Side-chain substitutions in a minibinder against an alphaproteobacterial integrase

The starting design is a 92-residue, three-helix minibinder that meets its target, an integrase from Alphaproteobacteria, mainly through its first two helices.

Target sequence: MTRSALPKYVYSDRGYLRFIRRSRGQSVMMKEAFGSAEFWEHYNKLVNGAPSVSSGRRTFENLILSYYKSKKFEKLKPRTKQDYRTYIGHIREIWGEKDPAKIETKHIYGLQQANADKWRRANYLVQVMVVLMNHARLIGFLPRDQSNPAHGIPLLEQAGDGWEPWPDELREEFEQKATPRARLLYELSIGLGQRIGDTRKIRWSDIQDGAWDFNQGKTDKPLWIPLTKRLQDFLSEVPKAGRTVLTNRSGGPASYRSLAGEMRDVKAGLEFDRAQEYVTHGLRKNATIELYLAGCDDEMVKAVTGHSGVEMLKKYGGQVRQRELARRAQSARNSKEQDGTET

Starting binder: DDDDDDDDDERDEAIQNYLTMLSWEIPGGGGGDEEADELYMFLLELMQEMNRYRRARDDMTDEERRRFLRRFFRRLRRFLRQLRRALRRRRQ

The binder's first helix lies against target Ile94, Trp95, His107 and Leu111, with further contacts near the target's N-terminus. Its second follows the target helix from Lys106 to Ala114 and reaches the loop at Asp117. Nothing here is measured: all structures and outcomes are computed predictions. Each trial is compared with the template, meaning the best design so far.

With aspartate in place of Met47, the variant is predicted to bind far less strongly than the template. This second-helix methionine rests on target Gly110, Gln113 and Ala114, whereas the variant has no reliable placement. A short, charged group probably suits that largely nonpolar surface poorly.

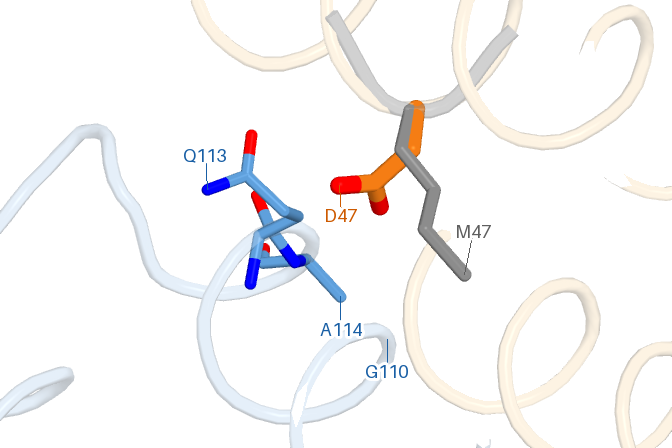
Aspartate in place of Met47, overlaid on the earlier pose by target Gly110, Gln113 and Ala114, with the old side chain gray, the new orange and target residues blue. Throughout, dashed lines are the polar contacts of just the one model drawn; the text counts only contacts that most of the models share.

When glutamate is introduced in place of Ala14, the modelled complex is about as tight. The first-helix alanine makes a backbone hydrogen bond with target Asn44, while glutamate finds no lasting partner. The binder shifts, its Glu25 gaining a salt bridge to target Lys98 and its Met47 leaving target Gln113, changes that may offset each other. Alanine stays.

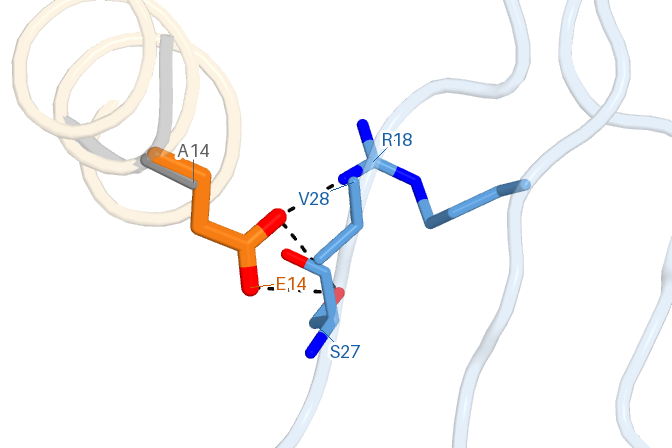
Glutamate in place of Ala14 near target Arg18, Ser27 and Val28, with the old binder overlaid on the new pose.

With alanine in place of Asn51, the complex is predicted to be more stable. The second-helix asparagine hydrogen-bonds to the backbone of target Gln113 and Asp117 and leans on Ala116 and Asp117; alanine keeps only Ala116. As the binder moves, its Gln16 and Gln48 gain hydrogen bonds to target Asp117 and Gln113 respectively, though Met47 leaves Gln113. The smaller residue may allow better seating, and this becomes the template.

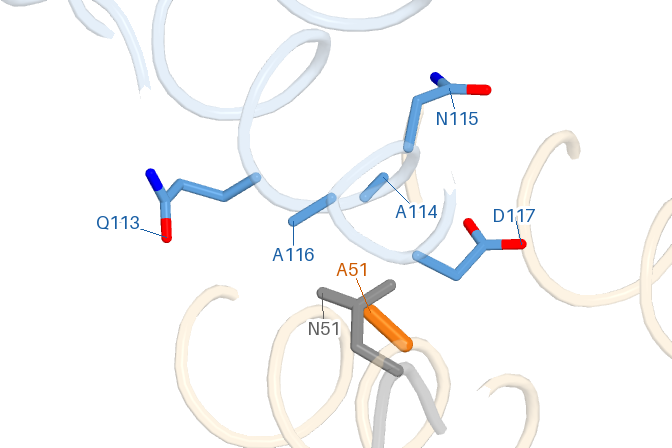
Alanine in place of Asn51 beside target residues Gln113 through Asp117.

For isoleucine in place of Ser23, predicted binding increases. Serine, on the first helix, only grazes target His107, but isoleucine sits against both His107 and Gly110. Glycine leaves room on a helix surface, which a larger nonpolar group plausibly fills. Although the shift takes binder Thr20 off target Trp95, isoleucine is carried forward.

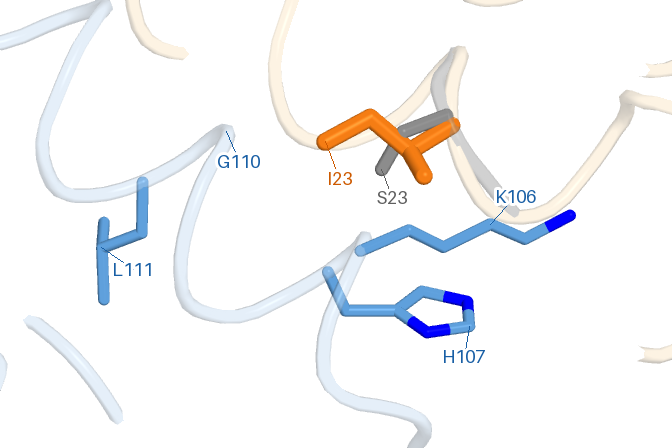
Isoleucine in place of Ser23 near target Lys106, His107, Gly110 and Leu111, with the old binder overlaid on the new pose.

Arginine in place of Asp58 looks like a wash in the prediction. Aspartate, late in the second helix, just brushes target Arg195 and Tyr256, and arginine holds no contact in the shifted pose. Charge seems unimportant this far out, and the template is unchanged.

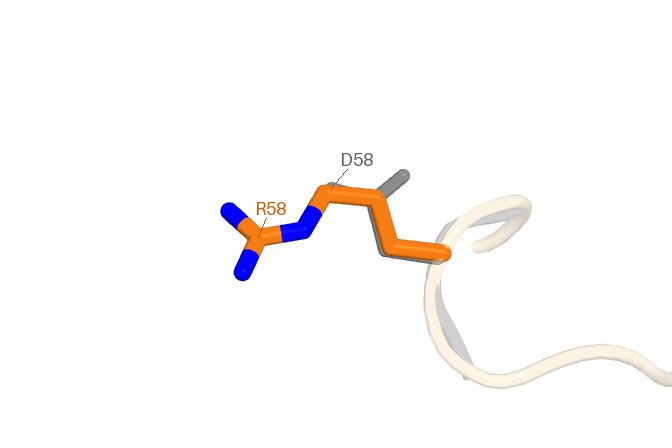
Arginine in place of Asp58, with the old binder overlaid on the new pose and no target residue near enough to draw.

The variant with leucine in place of Met21 is expected to bind more strongly than the template. By now this first-helix methionine only skims target Ile94 and Trp95; leucine does likewise and also brushes Lys98. Binder Thr20 regains Trp95, so the benefit may be indirect, with the less flexible leucine helping its neighbor settle. Leucine is kept.

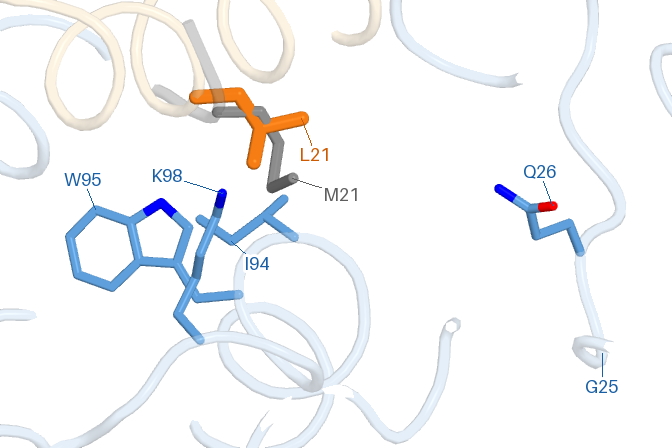
Leucine in place of Met21 near target Gly25, Gln26, Ile94, Trp95 and Lys98.

When leucine is introduced in place of both Tyr40 and Ala51, the modelled complex is much weaker. On the second helix, Tyr40 lies against target Lys106 and hydrogen-bonds to its backbone, while leucine hardly reaches it. Leu51 adds target Ala114 to alanine's contacts with Ala116 and Asp117. The binder moves, gaining backbone hydrogen bonds elsewhere but losing the Glu13 salt bridge to target Arg121, Met47's contact with target Gly110 and Arg54's packing against target Asp117. The missing tyrosine, crowding at position 51 or both could be responsible. Neither substitution is kept.

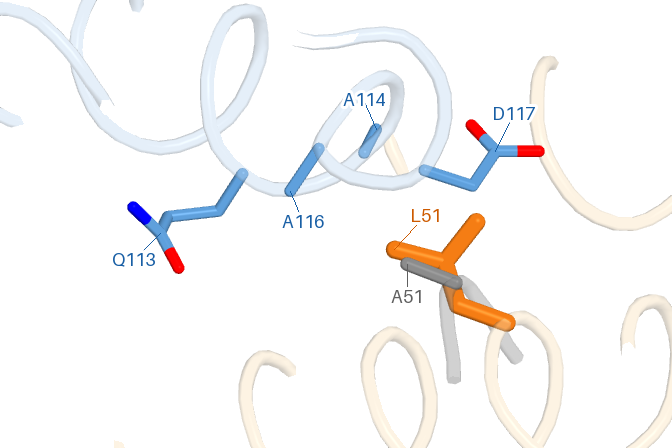
Leucine in place of Ala51 beside target Gln113, Ala114, Ala116 and Asp117.

With tyrosine in place of Met60, the complex is predicted to be about equally stable. This binder loop residue goes from a glancing contact with target Arg264 to nothing persistent. The shift separates binder Gln16 from target Ala114 but also moves binder Arg54 away from the like-charged target Lys118. Methionine stays.

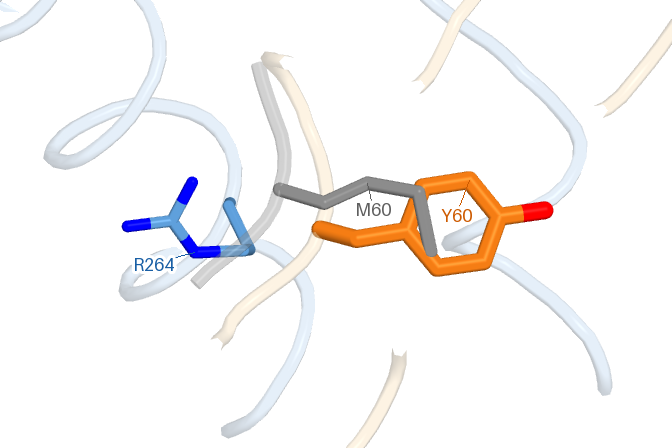
Tyrosine in place of Met60 near target Arg264.

For leucine in place of Ile23, predicted binding is essentially unchanged. Isoleucine currently touches target Lys106, His107 and Gly110, and leucine keeps the latter two. Binder Thr20 trades packing against target Trp95 for a backbone hydrogen bond, and Gln16 leaves target Ala114. Either isomer apparently fills the space adequately, so isoleucine remains.

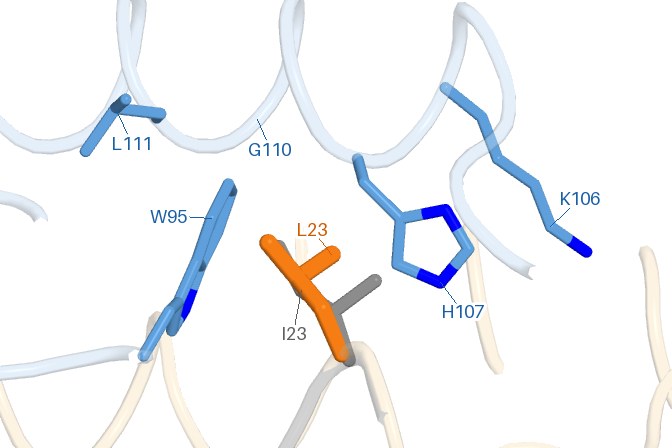
Leucine in place of Ile23 near target Trp95, Lys106, His107, Gly110 and Leu111, with the old binder overlaid on the new pose.

Asparagine in place of Leu44 looks like a big step backward in the model. This second-helix leucine nestles against target Tyr109 and Gln113, and with asparagine no dependable pose emerges. A polar amide is probably a poor partner for the aromatic ring and glutamine's methylene groups. Leucine stays.

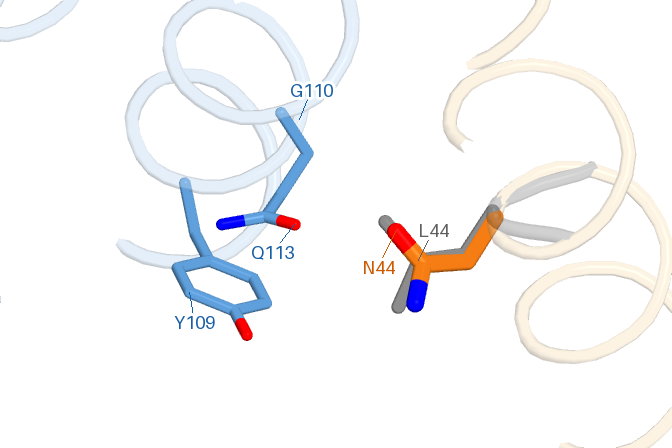
Asparagine in place of Leu44, overlaid on the earlier pose by target Tyr109, Gly110 and Gln113.

The variant with lysine in place of Arg52 is predicted to bind about as strongly as the template. The pose moves, but neither side chain at this second-helix position engages the target consistently, and the charge is preserved. Arginine remains.

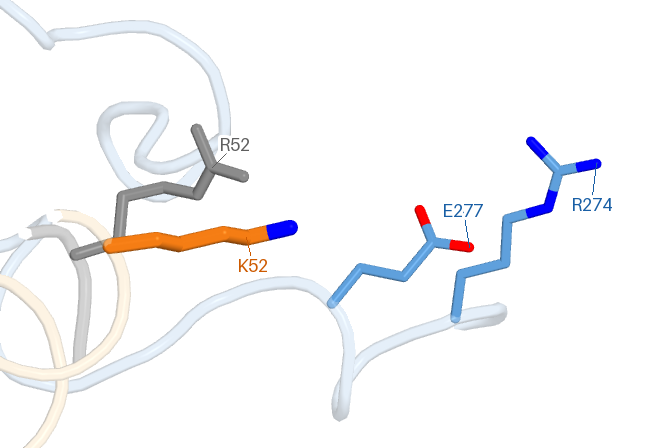
Lysine in place of Arg52 near target Arg274 and Glu277.

When arginine is introduced in place of Glu49, the modelled complex is hardly different in strength. The binder shifts, but this second-helix position has no stable partner before or after, which probably explains why reversing its charge is tolerated. Glutamate stays.

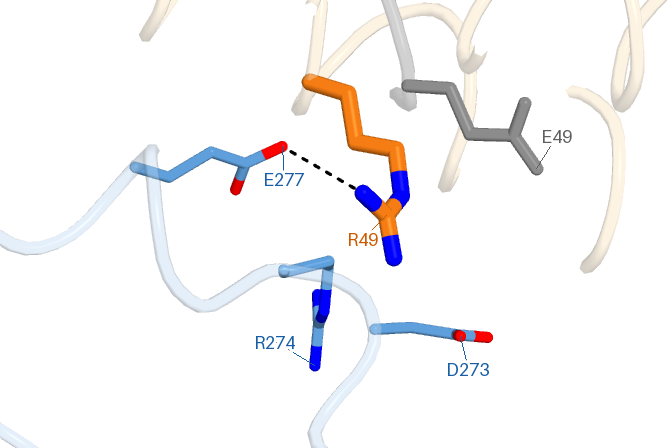
Arginine in place of Glu49 near target Asp273, Arg274 and Glu277.

With tyrosine in place of Thr20, the complex is predicted to be far less stable. The first-helix threonine tucks against target Trp95 and Leu111, whereas the variant cannot be placed with confidence. The ring is probably too large for the space, and the substitution is dropped.

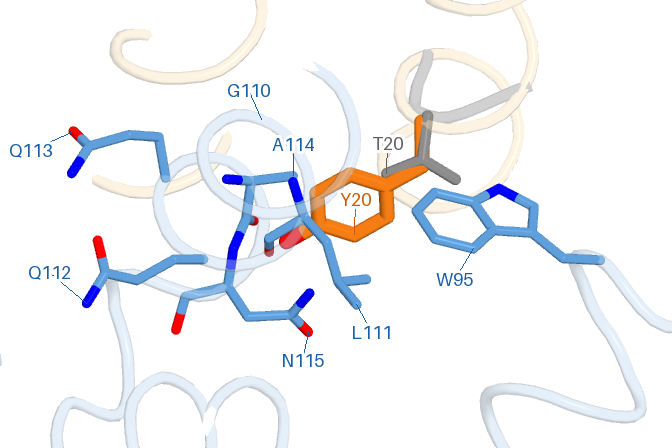
Tyrosine in place of Thr20, overlaid on the earlier pose by target Trp95 and Gly110 through Asn115.

For valine in place of Thr20 together with alanine in place of Arg90, predicted binding increases. Valine keeps threonine's contacts with target Trp95 and Leu111, while binder position 90, on the third helix, has no lasting contact either way. In the shifted pose, binder Ile23 leaves target Gly110 and Ala51 leaves target Asp117. Swapping a hydroxyl for a methyl could suit the nonpolar site, but the effects of the two substitutions cannot be separated. Both enter the template.

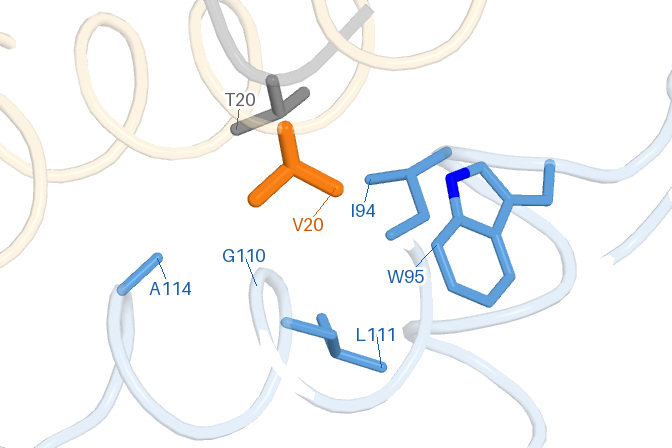
Valine in place of Thr20 among target Ile94, Trp95, Gly110, Leu111 and Ala114.

Methionine in place of Arg54 looks like a step backward for predicted binding. The second-helix arginine lies along target Asp117 and forms a salt bridge with it; methionine preserves only the packing. Binder Gln16 and Ala51 gain contacts with Asp117, and Ile23 returns to target Gly110, but these apparently do not replace the charge pairing. Arginine stays.

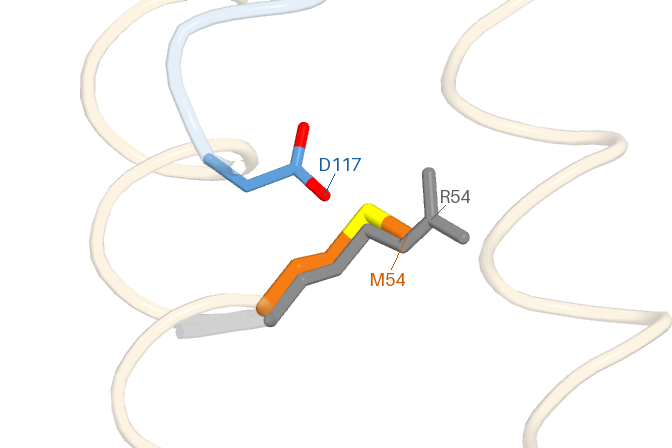
Methionine in place of Arg54 beside target Asp117, with the old binder overlaid on the new pose.

The best design overall carries Val20, Leu21, Ile23, Ala51 and Ala90. It is predicted to bind far better than the start, with a confidently modelled interface.

Final binder: DDDDDDDDDERDEAIQNYLVLLIWEIPGGGGGDEEADELYMFLLELMQEMARYRRARDDMTDEERRRFLRRFFRRLRRFLRQLRRALRRARQ

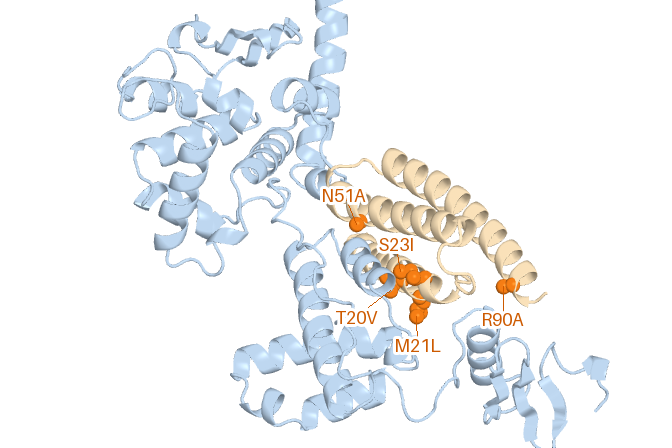
The whole final complex, with the target pale blue, the binder pale orange and side chains that differ from the start as orange spheres.

The predictions favor nonpolar side chains of fitting size at the center of this interface. On the binder's first helix, that means a small branched residue at position 20 against target Trp95 and Leu111, leucine at 21, and isoleucine or leucine at 23 by target His107. Binder Trp24, never varied, spans target Trp95, Lys98, Lys102, Ile103 and His107. On the second helix, they favor keeping Leu44 against target Tyr109 and Met47 over target Gly110 and Ala114, with a small residue at 51 beside target Ala116.

Polar contacts frame this core in the final model: binder Tyr40 and Gln16 hydrogen-bond to the backbone of target Lys106 and Ala114 respectively, and Gln48 to target Gln113. Positive charge suits the target's acidic loops, where binder Arg54 pairs with Asp117 and Arg55 with Asp161. The predictions argue against a bulky ring at 20, short polar or charged groups at 44 and 47, losing the charge at 54, and combining leucines at 40 and 51. The substitutions tried at binder positions 14, 49, 52, 58 and 60 make little computed difference.